# Sequence changes in an antibody Fv designed against an EthD domain-containing protein

Target, a bacterial EthD domain-containing protein (residues named without a prefix): MYRLTVLYGHPEDPAAFDEYYAETHIPLARKMKGLTGWTIGHCEAAEDGGKPPYYMIVGLYAESREALEAILASPEGRATVDDVPNFATGGAWFFFDDEQPIIPVSLS

Starting Fv (heavy chain H: and light chain L:, each numbered sequentially): VH: QITLKESGPTLVKPTQTLTLTCTVSGFSLGWDWLHWIRQPPGKALEWLGVIGSSGGKKYNAAFMSRLTITKDNSKNQVVLTMNNMDPVDTATYYCARMNLLSMERPYWGQGTLVTVSS VL: DIQMTQSPSSLSASVGDRVTITCKASQDIGYRLAWYQQKPGKAPKLLIYDGNNRHTGVPDRFSGSGYGTDFTFTISSLQPEDIATYFCQQTLILPFTFGQGTKLEIK

Predicted structure:
Amino acid sequence: MYRLTVLYGHPEDPAAFDEYYAETHIPLARKMKGLTGWTIGHCEAAEDGGKPPYYMIVGLYAESREALEAILASPEGRATVDDVPNFATGGAWFFFDDEQPIIPVSLS
Amino acid sequence: QITLKESGPTLVKPTQTLTLTCTVSGFSLGWDWLHWIRQPPGKALEWLGVIGSSGGKKYNAAFMSRLTITKDNSKNQVVLTMNNMDPVDTATYYCARMNLLSMERPYWGQGTLVTVSS
Amino acid sequence: DIQMTQSPSSLSASVGDRVTITCKASQDIGYRLAWYQQKPGKAPKLLIYDGNNRHTGVPDRFSGSGYGTDFTFTISSLQPEDIATYFCQQTLILPFTFGQGTKLEIK
Repeated sequence: MYRLTVLYGHPEDPAAFDEYYAETHIPLARKMKGLTGWTIGHCEAAEDGGKPPYYMIVGLYAESREALEAILASPEGRATVDDVPNFATGGAWFFFDDEQPIIPVSLS
Repeated sequence: QITLKESGPTLVKPTQTLTLTCTVSGFSLGWDWLHWIRQPPGKALEWLGVIGSSGGKKYNAAFMSRLTITKDNSKNQVVLTMNNMDPVDTATYYCARMNLLSMERPYWGQGTLVTVSS
Repeated sequence: DIQMTQSPSSLSASVGDRVTITCKASQDIGYRLAWYQQKPGKAPKLLIYDGNNRHTGVPDRFSGSGYGTDFTFTISSLQPEDIATYFCQQTLILPFTFGQGTKLEIK
């Protein structure tokens, strides 16, 4: 299963980031077709209360590298990427890999 | 097959407003980012601003009081407007297509030299 | 804004020499760095994107390395047609800022 991981840096205004992401970015990104999975999670503080290196982690899944590349190159994928500067004031990093499950993920 | 071409005046007087048009083909302005970048003679490239797929704009803070970027998707055109030109604004002005994903390569126009003098 | 500091500002080298140019970002930009070649009177030409990926059609003698804040561009064996100005650009956070450039001459 092929994965794109997005790491968002700490934004200037986390409340504005969260609102825009939920109300504008997610609806826009939902127009992409062919994803087999999509997850988000806010990074949690360290045990000592320290700020984590990144703000939010996103996982996007597709059947293959070719499938994911086609989704991102589609009109809907391009529009999704174009929206990132509207909320990601801390930047975004993109990592692609072929995920090998050791213990299969089960989300309920 | 992707092309970008800058057009507009080559000579502007101090205090006048510069208007440059970037005409594109081979891609859609509804899907891509169009940047304006300039290069004073013999100096570094300076990023001026960008207009995104949804028409959202971001400007370099050093120029934002004088810049406006607009687009017309039906005409495949992006327009740069820069007020109150000064001789230090003499530069070659480029439009360029650039995106966040590494899968998209940047494309540059040929550039147009704009001279600001009396 | 992320400042890009490029070194050296100019250099002269002989055909066949190994040429190295460096670029330092004022903050961590991960892999988000591009290298360009610009010949007089021409638009910039992309050589390297995302730190170390050669753009299609770029000769093997051109390479990039680095991650984070320190990046290196190398021409393994300088050719006469490589006379140009070279510069870096960070592509992480708008404004996508540029290094000041390195003028490369053959001598």

All structures and effects on binding described here were predicted by computation, and none was measured.

## Trial 1. H:E104D/L:L92M

Relative to the starting sequence, H:E104D/L:L92M was predicted to reduce binding. The changes shortened an acidic side chain in CDR-H3 and replaced a branched leucine in CDR-L3 with flexible methionine. Neither Fv could be placed reliably on the target, so contacts offered no explanation. The starting sequence remained the parent sequence.

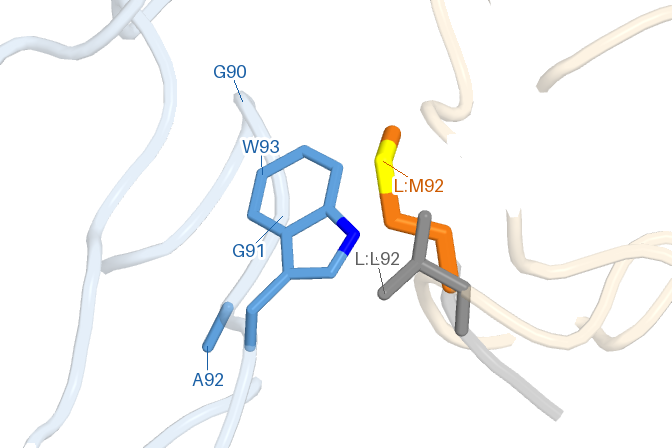
L:L92M near target Gly90, Gly91, Ala92 and Trp93, with the old side chain gray, the new one orange and target residues blue. Only one of the repeated predictions is pictured each time, with dashes for its possible hydrogen bonds; the description keeps to bonds found in a majority of the models.

## Trial 2. H:D32P/H:L101F

The H:D32P/H:L101F variant was modelled as binding less tightly than the parent sequence and was dropped. Proline removed a charge and restricted the CDR-H1 backbone, while phenylalanine added aromatic bulk to CDR-H3. The binding geometry remained uncertain, leaving the cause unresolved.

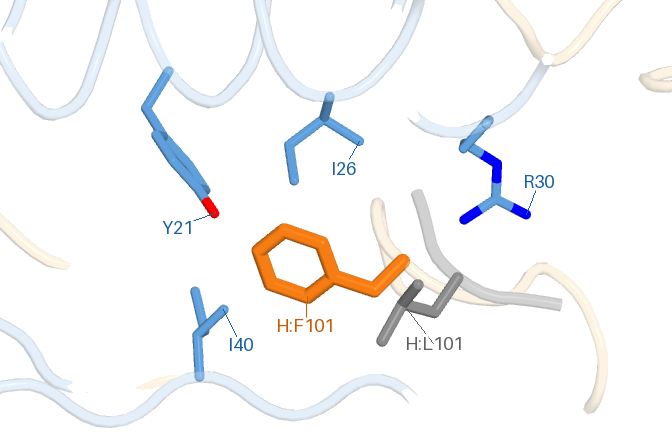
H:L101F with target Tyr21, Ile26, Arg30 and Ile40, the old binder superimposed on the new pose.

## Trial 3. H:G52L

The affinity of H:G52L was estimated to be higher than that of the parent sequence. Where no dependable placement had existed, H:Leu52 in CDR-H2 now rested against Asp82 on a target helix. Leucine cannot pair with a carboxylate, so it probably helped by filling space or limiting the backbone freedom that glycine allows. This variant became the parent sequence.

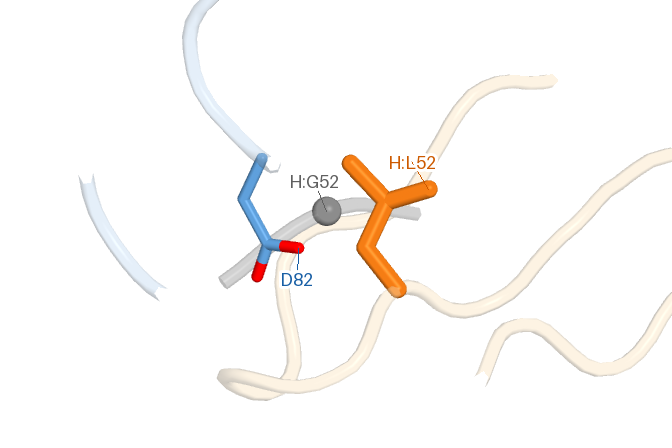
H:G52L beside target Asp82.

## Trial 4. H:G30A

H:G30A left predicted affinity essentially as it was. In CDR-H1, H:Gly30 had formed a backbone hydrogen bond to target Arg78, whereas alanine only grazed that residue. Elsewhere, H:Leu100 gained contact with target Phe94. The loss and gain may have offset each other, and the change was not retained.

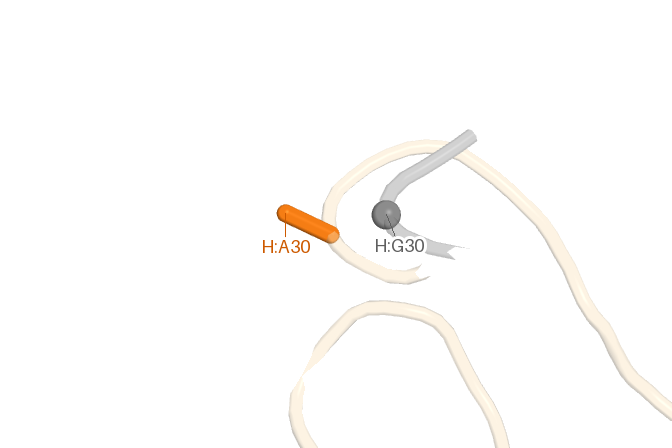
H:G30A, with no target residue near enough to be drawn.

## Trial 5. H:G30E/H:W31Q

With H:G30E/H:W31Q, computed binding moved sharply upward. H:Glu30 gave up glycine's backbone hydrogen bond and only brushed target Arg78, although its negative charge may have suited that neighbor. H:Gln31 preserved tryptophan's contact with Arg78 and added a hydrogen bond to the backbone of target Ala73, while H:Met103 met target Phe96. A slender amide plausibly fitted this polar surface better than an indole, but neither change was isolated. Both were carried forward.

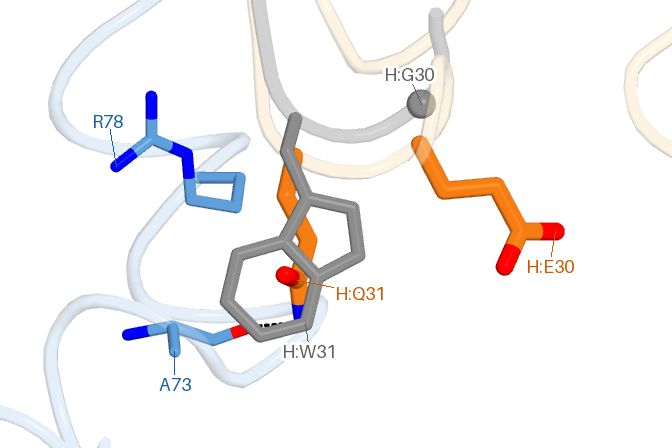
H:G30E/H:W31Q with target Ala73 and Arg78.

## Trial 6. L:G30W/L:R32I

L:G30W/L:R32I appeared to hurt predicted binding severely. In the parent CDR-L1, L:Gly30 had lightly touched target Trp93, and L:Arg32 had donated a hydrogen bond to the backbone of target Ala92. The variant no longer had a well-defined position on the target. Isoleucine's side chain cannot supply that bond, and tryptophan may have crowded the site, so either could have been responsible. Both were discarded.

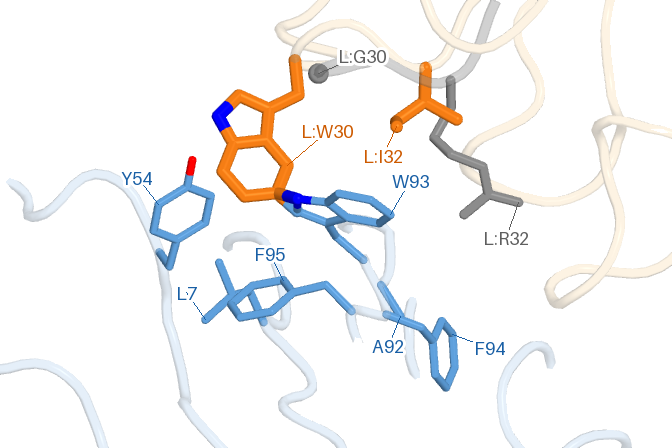
L:G30W/L:R32I with target Leu7, Tyr54 and Ala92 through Phe95.

## Trial 7. H:W33I/H:L100V

H:W33I/H:L100V did essentially nothing to modelled binding and was not kept. H:Trp33 had lain against target Val81 and Pro85 and hydrogen-bonded to Asp82; isoleucine instead touched Asp82 and bonded to it through the backbone. In CDR-H3, H:Val100 kept leucine's contact with Pro85 but exchanged Val84 for Val81 and Phe94.

H:Leu52 and H:Ser53 lost their contacts with the helix, and H:Asp32 approached the like charge of Asp82. The new nonpolar contacts may have compensated for these costs.

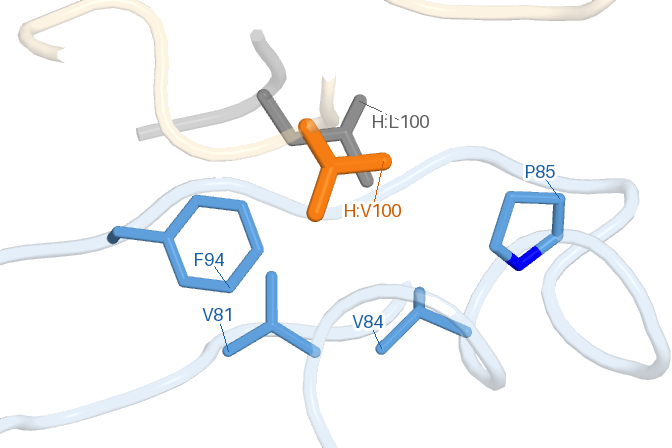
H:L100V among target Val81, Val84, Pro85 and Phe94.

## Trial 8. H:E104G/L:G30R

The H:E104G/L:G30R variant was predicted to bind less tightly than the parent sequence, which was retained. Unlike glycine, L:Arg30 reached the backbone of target Pro53 with a hydrogen bond and lay along Tyr54 and Trp93. H:Leu101 and L:Tyr31 also gained interactions, but H:Leu100, H:Met103 and L:Ile93 lost contact with target Pro85, Phe96 and Gly91, respectively. Neither residue at H:104 engaged the target consistently, although glycine could have loosened CDR-H3. The decline could not be assigned to one change.

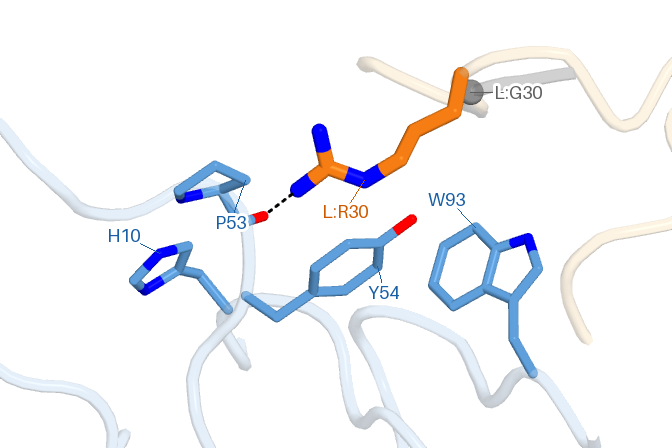
L:G30R with target His10, Pro53, Tyr54 and Trp93, the old binder overlaid on the new pose.

## Trial 9. L:L92Y

The estimated affinity of L:L92Y was far lower than that of the parent sequence. L:Leu92 had fitted against target Gly91 and Trp93. Tyrosine kept both contacts and reached Gly90, hydrogen-bonding to its backbone. H:Leu100 and H:Leu101 gained nonpolar contacts, but H:Met103 lost target Phe96 and L:Ile93 lost Gly91. The ring may have fitted poorly against this glycine-rich loop, although the contacts did not explain so large a decline. Leucine was retained.

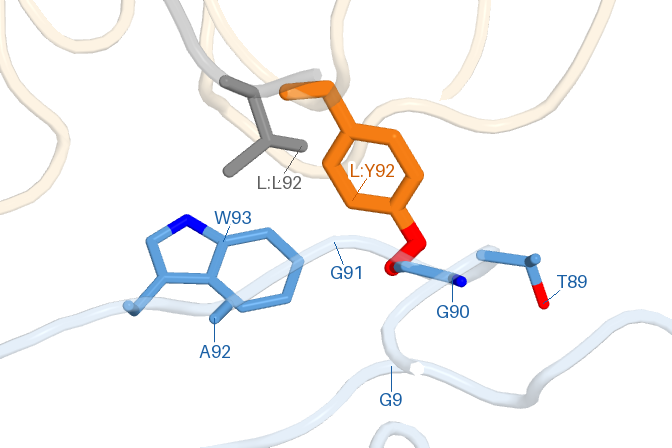
L:L92Y with target Gly9 and Thr89 through Trp93.

## Trial 10. H:S53T/L:L92F

H:S53T/L:L92F weakened computed affinity and was set aside. H:Thr53 maintained serine's contact with target Arg78 and its backbone hydrogen bond to Asp82, adding a side-chain bond to the latter. L:Phe92 extended leucine's footprint to target Gly90 and Ala92. These gains did not account for the result. Given trial 9, an aromatic ring at L:92 was a plausible liability, but threonine was not tested separately.

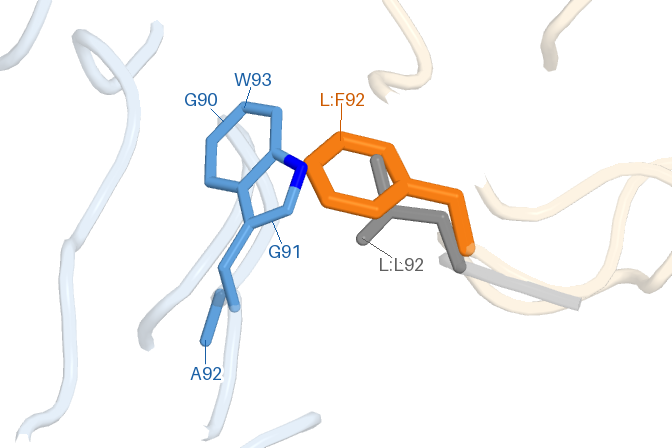
L:L92F with target Gly90, Gly91, Ala92 and Trp93.

## Trial 11. H:L52R/H:E104Q

For H:L52R/H:E104Q, the predicted direction of binding was steeply downward. H:Arg52 replaced leucine's packing against target Asp82 with hydrogen bonds to the Asp82 backbone and Asn86. H:Lys58 lost its own bond to Asn86 and H:Ser53 lost contact with Arg78, although H:Trp33 and H:Leu101 gained contacts on the helix. Arginine may have displaced the similarly charged lysine. H:Gln104, like glutamate, had no persistent target partner, but an indirect effect remained possible. Neither change was adopted.

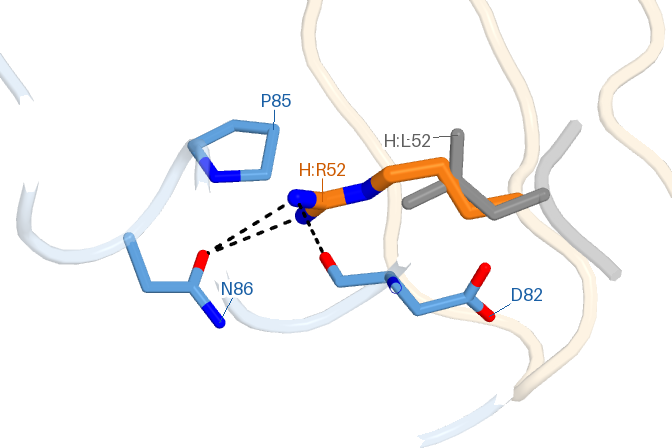
H:L52R with target Asp82, Pro85 and Asn86.

## Trial 12. L:G30R/L:Y31N

L:G30R/L:Y31N seemed to help modelled binding, and the variant became the parent sequence. Where glycine had only skimmed target Trp93, L:Arg30 lay against it and hydrogen-bonded to the Pro53 backbone. L:Asn31 traded tyrosine's packing against Trp93 and Phe95 for a hydrogen bond to Trp93. H:Leu100, H:Leu101 and L:Leu92 gained contacts, while H:Met103 and L:Ile93 lost some.

Because L:G30R had also been present in trial 8, the accompanying change evidently mattered. A smaller neighbor may have accommodated arginine, or keeping H:Glu104 may have been important.

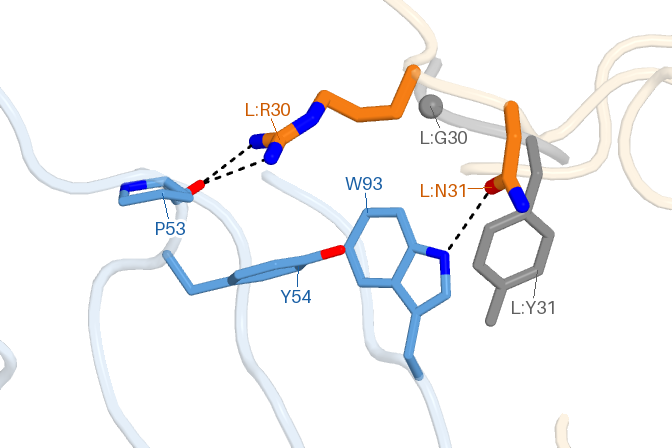
L:G30R/L:Y31N with target Pro53, Tyr54 and Trp93, the old binder superimposed on the new pose.

## Trial 13. L:R30I/L:L92T

The predicted effect of L:R30I/L:L92T was to reduce binding relative to the parent sequence. L:Ile30 touched target Tyr54 and Trp93 but lacked arginine's bond to Pro53. L:Thr92 hydrogen-bonded to Trp93 but no longer covered Gly90 and Gly91. L:Asn31 and L:Arg32 also lost their bonds to Trp93 and Ala92. New heavy-chain interactions with target Ala73, Phe94 and Phe96 apparently did not make up for the disrupted light-chain network, and the pair was dropped.

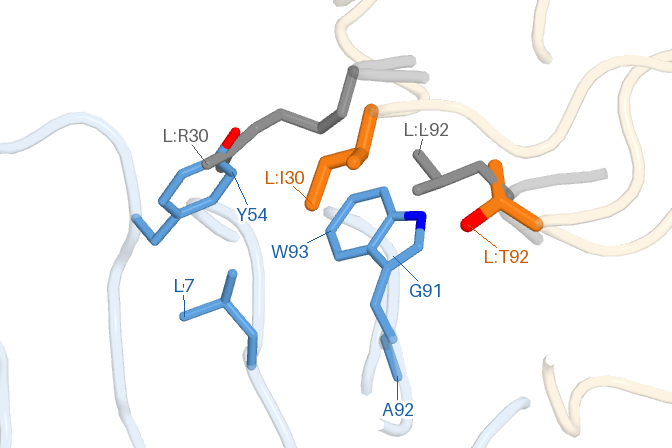
L:R30I/L:L92T with target Leu7, Tyr54 and Gly91 through Trp93, the old binder overlaid on the new pose.

## Trial 14. H:D32E/H:S54T/H:S102R/L:L94F

The H:D32E/H:S54T/H:S102R/L:L94F variant was computed to bind more tightly than the parent sequence. H:Thr54 preserved serine's backbone and side-chain hydrogen bonds to target Asp82 and added contact with Arg78 and Ala79, consistent with its extra methyl group. L:Phe94 sat against target Pro85 as leucine had, while H:32 and H:102 lacked stable target contacts before and after.

H:Ser53 gained a bond to Asp82, and H:Gln31 left Arg78 and re-formed its bond to the Ala73 backbone. A closer fit along the helix was a reasonable inference, though no single change could be credited. All four were carried forward.

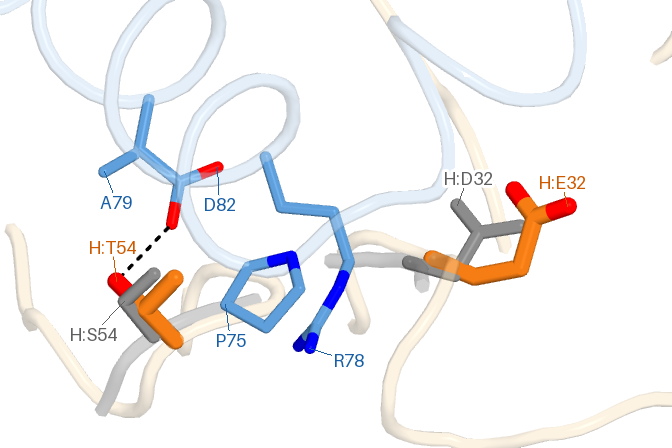
H:D32E/H:S54T with target Pro75, Arg78, Ala79 and Asp82.

## Trial 15. H:L52N/L:F94I

The affinity of H:L52N/L:F94I was estimated to be far below that of the parent sequence. H:Asn52 still touched target Asp82, L:Ile94 still touched Pro85, and H:Lys58 gained contact with Pro85, so the contacts did not explain the loss. Burying a polar amide or removing an aromatic face from the proline could each have been costly. The parent sequence was kept.

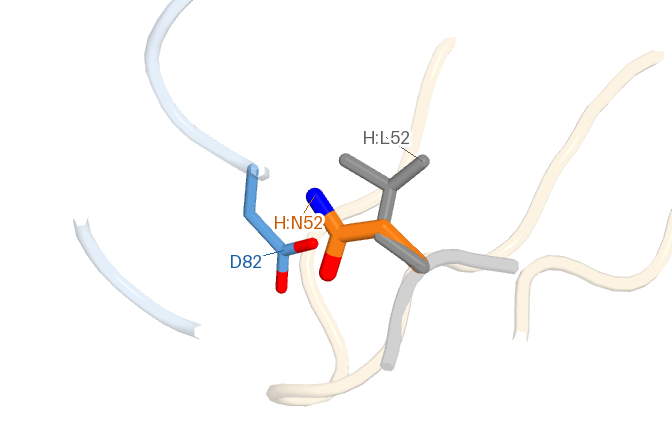
H:L52N beside target Asp82.

## Trial 16. L:R30K

L:R30K left expected affinity about the same. Lysine preserved the hydrogen bond to the target Pro53 backbone and the contact with Trp93, while leaning against Tyr54 in place of Pro53. Either long, positively charged donor appeared able to serve here, and arginine was retained.

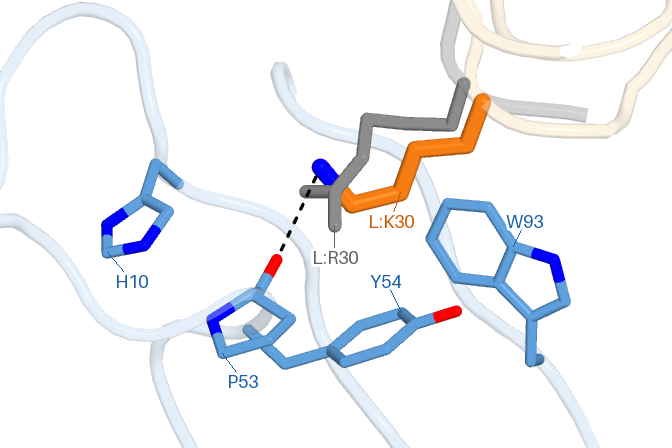
L:R30K with target His10, Pro53, Tyr54 and Trp93.

## Final design and target preferences

The best design was the variant from trial 14: VH: QITLKESGPTLVKPTQTLTLTCTVSGFSLEQEWLHWIRQPPGKALEWLGVILSTGGKKYNAAFMSRLTITKDNSKNQVVLTMNNMDPVDTATYYCARMNLLRMERPYWGQGTLVTVSS VL: DIQMTQSPSSLSASVGDRVTITCKASQDIRNRLAWYQQKPGKAPKLLIYDGNNRHTGVPDRFSGSGYGTDFTFTISSLQPEDIATYFCQQTLIFPFTFGQGTKLEIK

It carried H:G30E/H:W31Q/H:D32E/H:G52L/H:S54T/H:S102R and L:G30R/L:Y31N/L:L94F. Its predicted binding was far better than that of the starting Fv, and its interface was modelled with confidence.

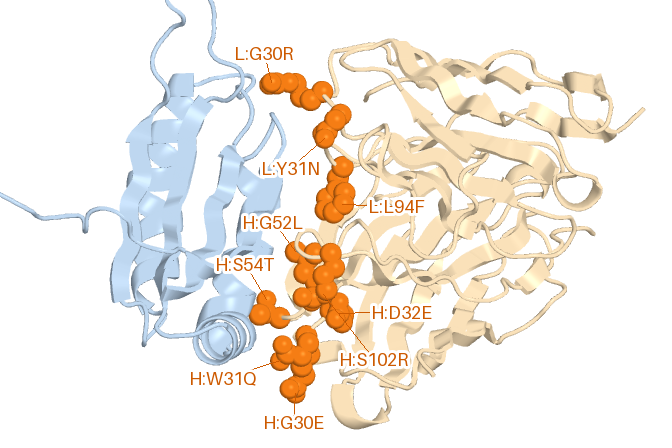
The final complex, with the target pale blue, the binder pale orange and side chains that differ from the start as orange spheres.

Along the helical target surface from Ala73 to Asn86, the predictions favored hydrogen bonding combined with close packing. Asp82 was central, bonded by H:Trp33 and the small hydroxyl residues H:Ser53 and H:Thr54, with nonpolar H:Leu52 alongside. The polar pair H:Glu30 and H:Gln31 engaged Arg78 and Ala73, and H:Lys58 bonded to Asn86. Hydrophobic H:Leu100, H:Leu101 and L:Phe94 covered the target patch formed by Val81, Val84, Pro85 and Phe94.

Around target Trp93, the predictions favored arginine or lysine at L:30 to reach the Pro53 backbone, together with a small amide at L:31, arginine at L:32 to bond to Ala92, and leucine at L:92.

They disfavored tyrosine at L:92 most directly. Paired changes also argued, less conclusively, against other replacements of L:Leu92, polar residues at H:52, bulky nonpolar residues in place of the CDR-L1 donors, and replacement of H:Glu104. Added contacts alone were a poor guide to predicted affinity, particularly when neighboring interactions were lost in exchange.